# Side-chain chemistry at a nanobody interface with an AlpA family regulator

This site on an AlpA family transcriptional regulator from Betaproteobacteria posed a mixed chemical problem. Its loops presented hydrophobic side chains beside exposed backbone, while its helices carried lysines, so a binder had to cover nonpolar surface without stranding polar groups. Every structure and every effect on binding described here was predicted by computation, and none was measured.

Target sequence: MSKGIFIPATLPLTGKSRWSTIQKYSPVSRETFRKLSLKGRAPRPERMGIRCTYYDNQELHRWLKDPANYQSN

Starting nanobody (VHH): QVQLQESGGGLVQAGDSLRLSCTTSGSVTSSDTMGWFRQAPGEEREFGASIIGGGGTNYADSVKGRFTISRDNAKNTVYLQMNSLKAEDTAVYYCAALVLDDGDDLRLSRYWGQGTQVTVSS

Backbone model:
């Protein structure tokens, strides 16, 4: 069950999301999210083109389920 | 260090309202995410509600529309307003915090209060 999940995720289960969607669920600010991502403590960024950063929805679900123990692959 | 202290639990009748409070101290800030979880007898602890640093809130489907989480930063207190209580809401309610450890590892750490019993009789 939802042990320690702070936010039940209503993100799509597949595909990718940008910060404008993620911010509705994120327990941290955008700046902190990016720092965590670089350290492997939040989902890794994926870039398409020079201005588009987005994140895998399956990884976002994993992270939101247990942000304190998440590790990126 | 983080301390979370719940209060406001008790015995009420179905249909009643109750407000839980959680006072925070130590390194918890207004930017940290706070939440309420609950654990019914024989069940695992489950998510109820959360509020993030920007004020956004989230609720489990089972309580949406009946429960409201709010925070008073001046009092370092997070509230759970519970309306239209049902017998199935009977549980120990836990305050929780996700606190950013700004050390070398930049880790989120989860902290729990000791819990407050809410019992709803029919």
């Amino acid at each position: 069950m939802s042990k320690g999940i702070f936010i039940p995720a209503t993100l799509p289960l597949t595909g990718k999301s940008r910060w404008s969607t993620i911010q509705k669920y994120s327990p941290v600010s955008r700046e902190t999210f990016r720092k965590l991502s670089l350290k492997g403590r939040a989902p890794r960024p994926e870039r398409m083109g020079i201005r588009c950063t987005y994140y895998d929805n399956q990884e976002l679900h994993r992270w939101l389920k247990d942000p304190a123990n998440y590790q990126s692959n | 260090q983080v301390q979370l202290q719940e209060s406001g639990g008790g015995l009420v009748q179905a249909g009643d309202s109750l407000r839980l409070s959680c006072t925070t101290s130590g390194s918890v800030t207004s930017s940290d995410t706070m939440g309420w979880f609950r654990q019914a007898p024989g069940e695992e602890r489950e998510f109820g509600a959360s509020i993030i640093g920007g004020g956004g809130t989230n609720y489990a489907d089972s309580v949406k529309g009946r429960f409201t989480i709010s925070r008073d930063n001046a009092k370092n207190t997070v509230y759970l307003q519970m309306n239209s209580l049902k017998a199935e809401d009977t549980a120990v309610y836990y305050c929780a915090a996700l606190v950013l450890d700004d050390g070398d590892d930049l880790r989120l750490s989860r902290y729990w209060g000791q819990g407050t019993q809410v019992t709803v009789s029919s």

Residues were numbered sequentially along each chain, without an antibody numbering scheme. In the starting model, the binder's framework residues F37 and F47 lay against target I5 and F6, while its CDR3 loop reached across target L36, K39, R41 and P67. Each round applied changes to the reference, meaning the best design up to that point.

## CDR3 and the edge of CDR2

Round 1 combined D105F and L108F in CDR3. Binder D105 had formed a salt bridge with target R41, and L108 had nestled among target V28, L36 and P67. The variant scored below the starting design. It could not be placed reliably on the target, so its contacts were unknown. Loss of the charge pair or crowding by a ring at 108 may have been responsible.

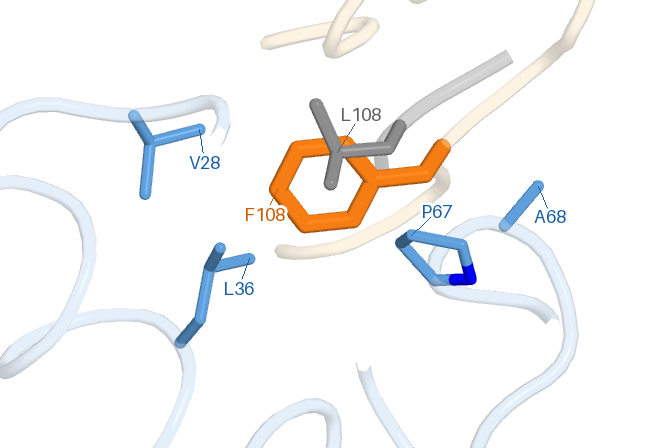
L108F near target V28, L36, P67 and A68, with the variant overlaid on the earlier pose, the old side chain in gray, the new in orange and target residues in blue. Here and below, any dashes link polar atoms that lie close in one sampled model; the text goes by what most predictions agree on, which may be fewer bonds.

Round 2 made Y59L in CDR2, where the tyrosine had only grazed target P8. Predicted binding was essentially unchanged, and the starting design remained the reference. The leucine found no consistent partner, and binder T33 stopped packing against target P27. Position 59 seemed too peripheral to contribute much.

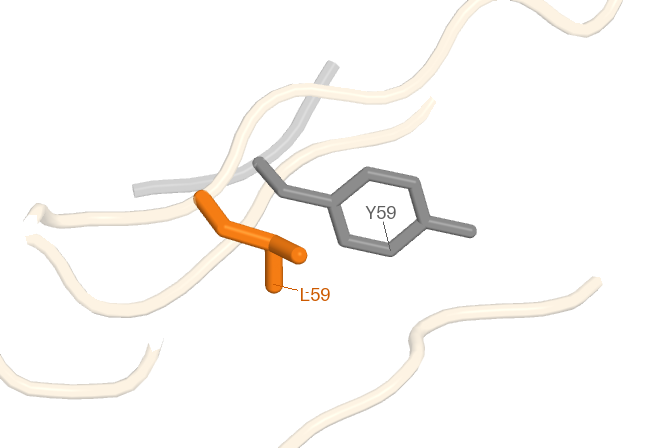
Y59L, with no target residue near enough to be drawn.

Round 3 introduced R110Q in CDR3. The arginine had rested on target G4, hydrogen-bonded to its backbone and formed a salt bridge with target D66. The modelled interface improved, and this variant became the reference. Glutamine kept the backbone bond and packed against target K3 and F6, while binder W112 reached target M1. Both the D66 salt bridge and the one from binder D105 to target R41 were lost, suggesting that a close fit to the target's N-terminal segment could outweigh charge pairing.

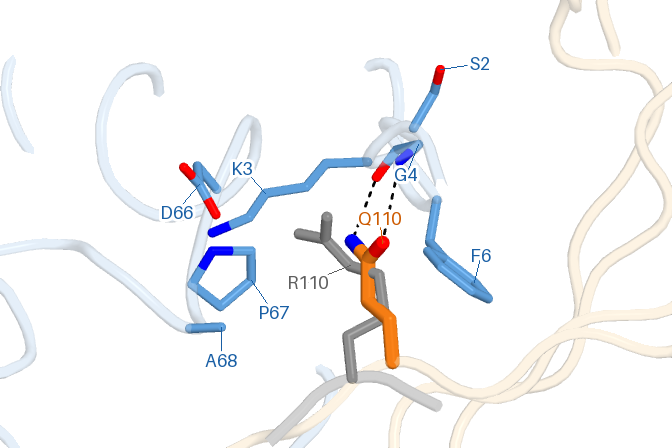
R110Q among target K3, G4, F6 and D66.

## Around the target's N-terminal segment and R41

In round 4, G35D in CDR1 accompanied L100M in CDR3. Binder G35 had lightly contacted target F6, and L100 had leaned on target T32. Predicted binding was much weaker, and no dependable binding mode emerged. A carboxylate beside the hydrophobic N-terminal residues would probably be costly to bury, although the methionine could also have contributed.

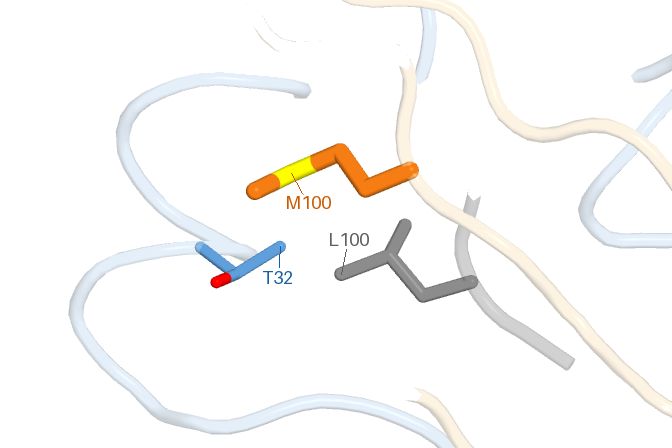
L100M beside target T32.

Round 5 paired G35V with N58Q in CDR2. The glycine had been at the fringe of target F6, and the asparagine had packed against target P8. This design scored above the reference and replaced it. The nanobody shifted, leaving V35 in light contact with target I5 and I7, and Q58 with target I7, P8, K24 and Y25. Binder T33 and I52 gained contacts with target P27, as did A96 with target I5, whereas T33 and S50 lost theirs with target F6. A small nonpolar residue at 35 plausibly suited these surroundings better than an acid, but neither change could be credited alone.

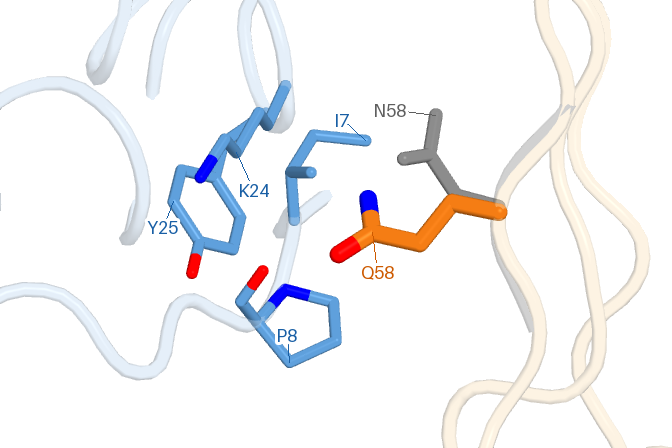
N58Q with target I7, P8, K24 and Y25, the old binder superimposed on the new pose.

Round 6 brought D105E and R107Y. In the current reference, binder D105 again formed a salt bridge with target R41, and R107 lay against that same arginine despite their like charges. The modelled interface deteriorated sharply, leaving the binder's position uncertain. Keeping the acid and removing an apparent repulsion was therefore not enough. Glutamate's extra length or tyrosine's bulk may have disturbed the loop.

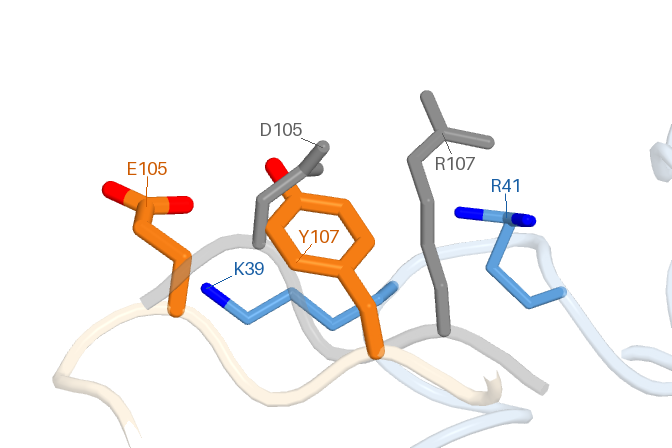
D105E and R107Y near target K39 and R41.

Round 7 tested A97W, at a CDR3 alanine that had just brushed target I5. The variant was expected to be a much weaker binder. Tryptophan made no lasting target contact, and binder F37 lost target I5 and F6 while F47 lost target P8. New bonds from binder Q58 to the backbone of target Q23 and S26 did not compensate. The large ring probably disrupted the fit of the framework face.

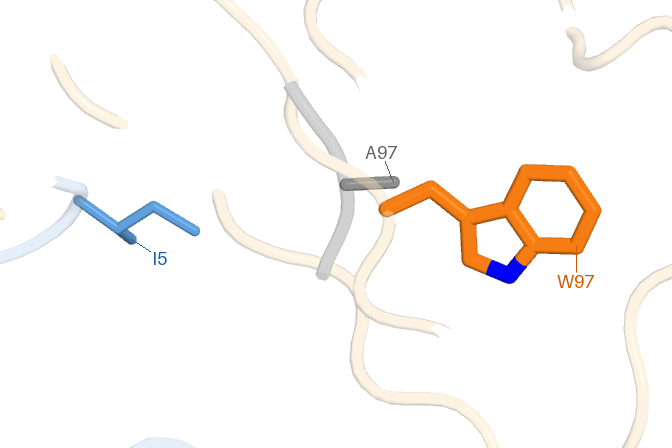
A97W next to target I5.

Round 8 joined D105Y, at the salt-bridge partner of target R41, with Y111I, at a CDR3 residue marginally touching target I5. The modelled interaction got far weaker. Without a trustworthy pose, the loss of the acid could not be separated from any role Y111 had in supporting the loop.

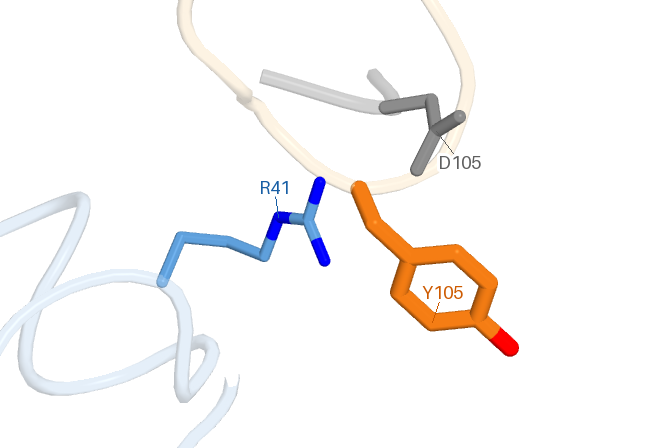
D105Y beside target R41.

## The target's Q23 to V28 stretch and neighbouring P67

Round 9 made the single change L108T, where leucine had filled the patch formed by target V28, L36 and P67. Predicted binding was weaker. Threonine hydrogen-bonded to the backbone of target P67 but gave up the packing, and the salt bridge from binder D105 to target R41 disappeared. A small polar side chain was apparently a poor exchange for leucine's hydrophobic coverage.

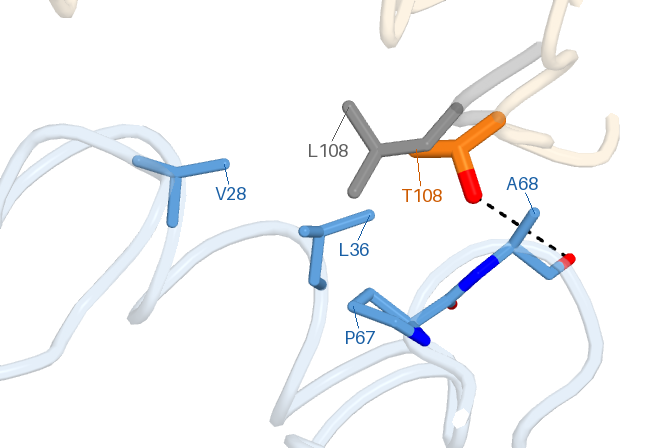
L108T among target V28, L36, P67 and A68.

Round 10 altered CDR2 with I52T and G56R. Binder I52 had rested on target P27, while G56 had no regular contact. The variant scored far above the reference, and both changes were carried forward. R56 hydrogen-bonded to the backbone of target Q23 and S26 and lay along target K24, whereas T52 only skimmed target S26 and P27. Arginine's reach and hydrogen-bond donors would suit carbonyls exposed at a helix end, making it the likelier contributor, though it was not tested alone.

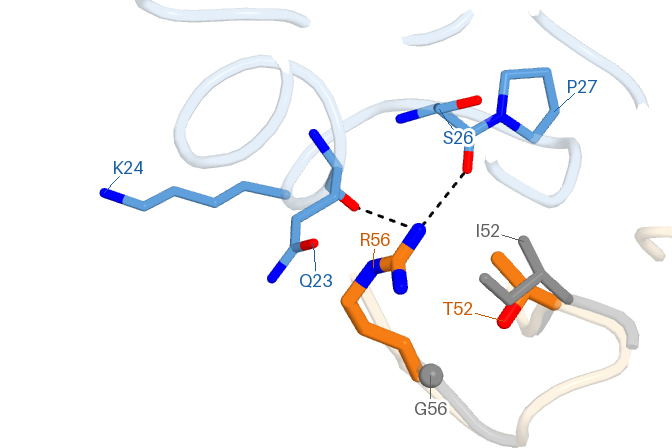
I52T and G56R with target Q23, K24, S26 and P27.

Round 11 combined T33I in CDR1 with R107S. Binder T33 had packed against target P27 and bonded to its backbone, and R107 had lain against target R41. The modelled interface deteriorated greatly, and the complex had no well-defined arrangement. Isoleucine lacked the hydroxyl for such a bond and serine lacked arginine's length, so either loss could have mattered.

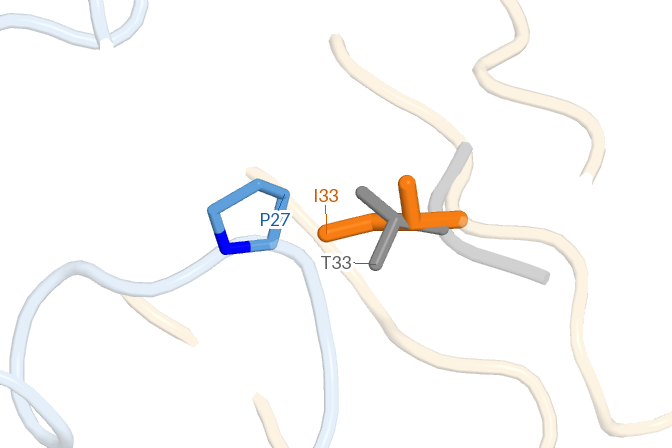
T33I beside target P27.

In round 12, T52Y came with Q110V. Binder T52 had lightly touched target S26 and P27. Q110, in this reference, had packed against target G4, I5 and A68 and bonded to the I5 backbone. The resulting design was expected to be a far weaker binder. Tyrosine spread over target P27, V28 and S29 and bonded to the V28 backbone, but valine retained only the packing on target I5. Binder L106 also lost its backbone bond to target R41, and W112 lost target G4. These losses may have outweighed the tyrosine's added contacts, or the ring may itself have displaced the binder.

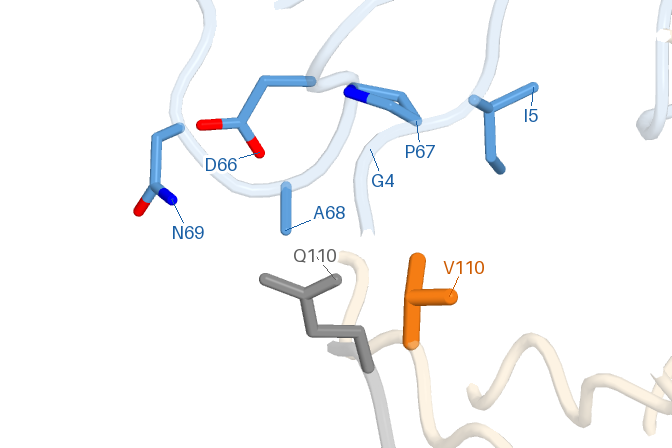
Q110V among target G4, I5, D66, P67, A68 and N69.

## The centre of the interface and its flanking loops

Round 13 applied L98I and D105W in CDR3. Binder L98 had bridged target I5, P27 and P67, and D105 had paired with target R41. Predicted binding was far weaker, with no reliable placement of the nanobody. Branching closer to the backbone may have spoiled the fit at 98, but removal of the acid was an equally plausible cause.

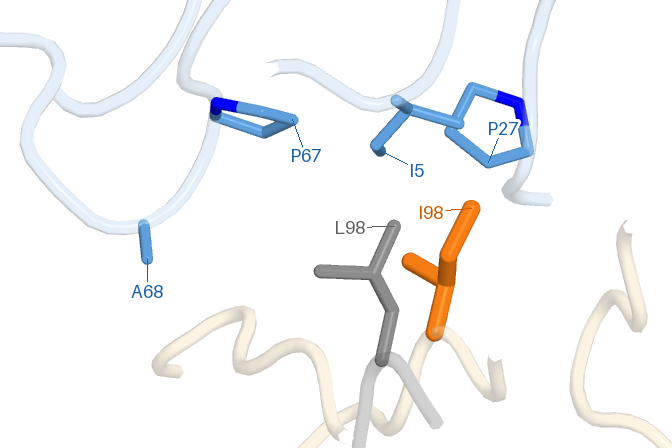
L98I with target I5, P27, P67 and A68.

Round 14 coupled L98V, at the same junction of target I5, P27 and P67, with L100H, at the leucine resting on target T32. The variant scored far below the reference, and its contacts could not be assigned with confidence. Valine was shorter than leucine and histidine more polar, so both may have eroded hydrophobic packing.

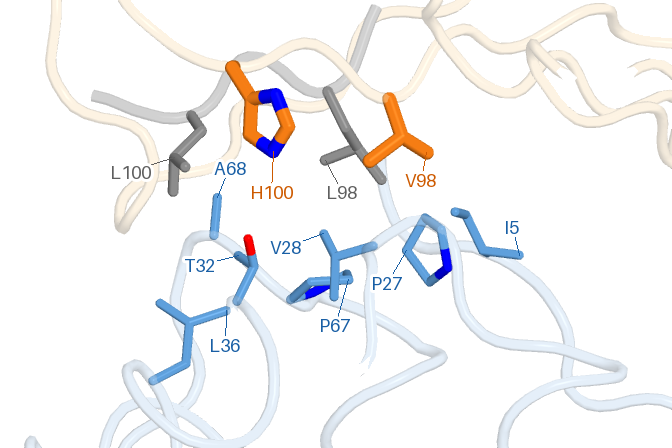
L98V and L100H near target I5, P27, T32 and P67.

Round 15 made R56I and Q58N in CDR2. Binder R56 had bonded to the backbone of target Q23 and S26 and packed along K24, while Q58 had bonded to the backbone of target P8. The modelled interaction got weaker. Isoleucine still lay against target K24 and asparagine grazed target Y25, but those backbone bonds were gone, although binder D105 gained one from its own backbone to target R41. This suggested that long polar side chains served this flank better than packing alone.

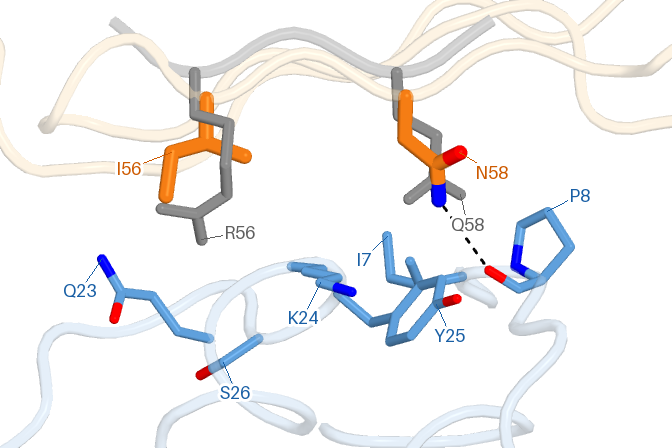
R56I and Q58N with target P8, Q23, K24, Y25 and S26.

Round 16 introduced Q58L and L98K, replacing the glutamine bonded to target P8 and the leucine between target I5, P27 and P67. The design was expected to be a much weaker binder, and no convincing pose was found. Lysine would have put a charge in a nonpolar junction, while a leucine side chain at 58 could not hydrogen-bond. Either might have explained the decline.

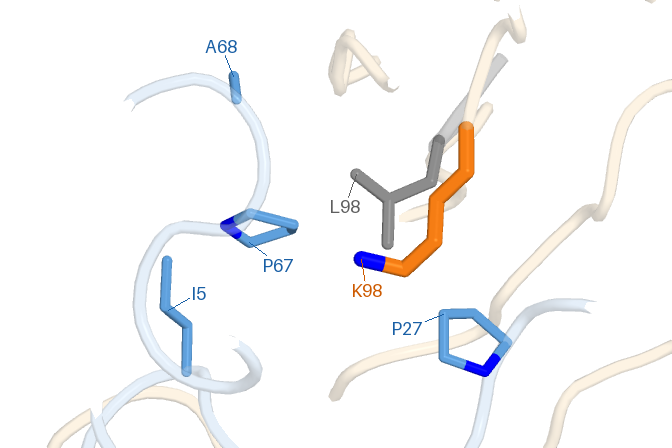
L98K among target I5, P27, P67 and A68.

Round 17 combined D104E and R107P. Binder D104 had been in slight contact with target K39, and R107 had packed against target R41. The modelled interface deteriorated severely, and the binding geometry was left unresolved. Proline may have distorted CDR3 as well as removing the arginine contact, though an effect of the longer acid could not be excluded.

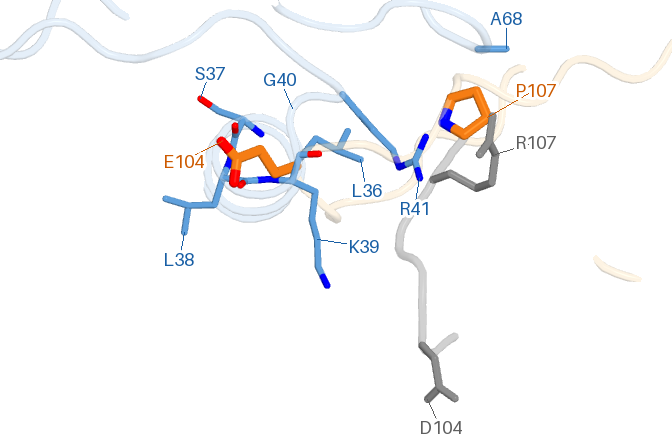
D104E and R107P near target L36, K39 and R41, with the variant overlaid on the earlier pose.

## The interface as a whole

The best design was the one from round 10, which carried G35V, I52T, G56R, N58Q and R110Q. Its predicted binding was far stronger than that of the starting nanobody, and its interface was modelled with confidence.

Final sequence: QVQLQESGGGLVQAGDSLRLSCTTSGSVTSSDTMVWFRQAPGEEREFGASITGGGRTQYADSVKGRFTISRDNAKNTVYLQMNSLKAEDTAVYYCAALVLDDGDDLRLSQYWGQGTQVTVSS

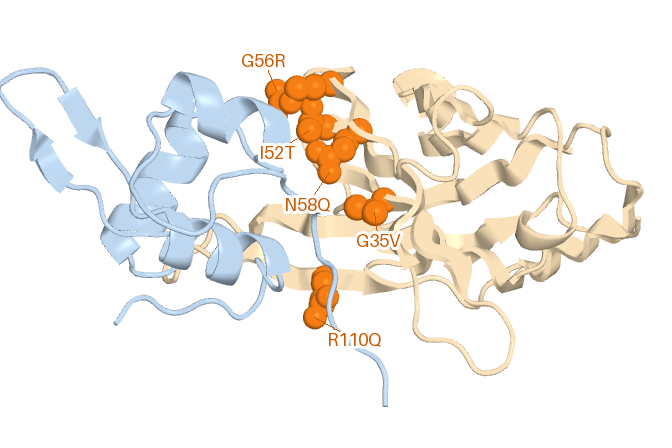
The whole final complex, with the target in pale blue, the binder in pale orange and the side chains that differ from the start as orange spheres.

The predictions favored a hydrophobic centre: binder F37 and F47 over target I5, F6 and P8, L98 between target I5, P27 and P67, and L108 on target V28, L36 and P67. Binder L100 and L106 extended this cover to the target helix bearing T32 and L36. Of these binder positions, only 108 was changed in isolation, and leucine outperformed threonine.

Around that centre, the predictions favored polar side chains able to reach target backbone: binder Q110 at target I5, R56 at target Q23 and S26, Q58 at target P8, and T33 at target P27. They also supported keeping binder D105 and R107 beside target R41. Every variant that altered binder L98, D105 or R107 scored below its reference, even with conservative replacements, although each carried a second change. Bulk at binder position 97 and a small polar residue at 108 were the clearest things to avoid, followed, less certainly, by charge at 35 or 98 and by trading backbone hydrogen bonds for nonpolar contact.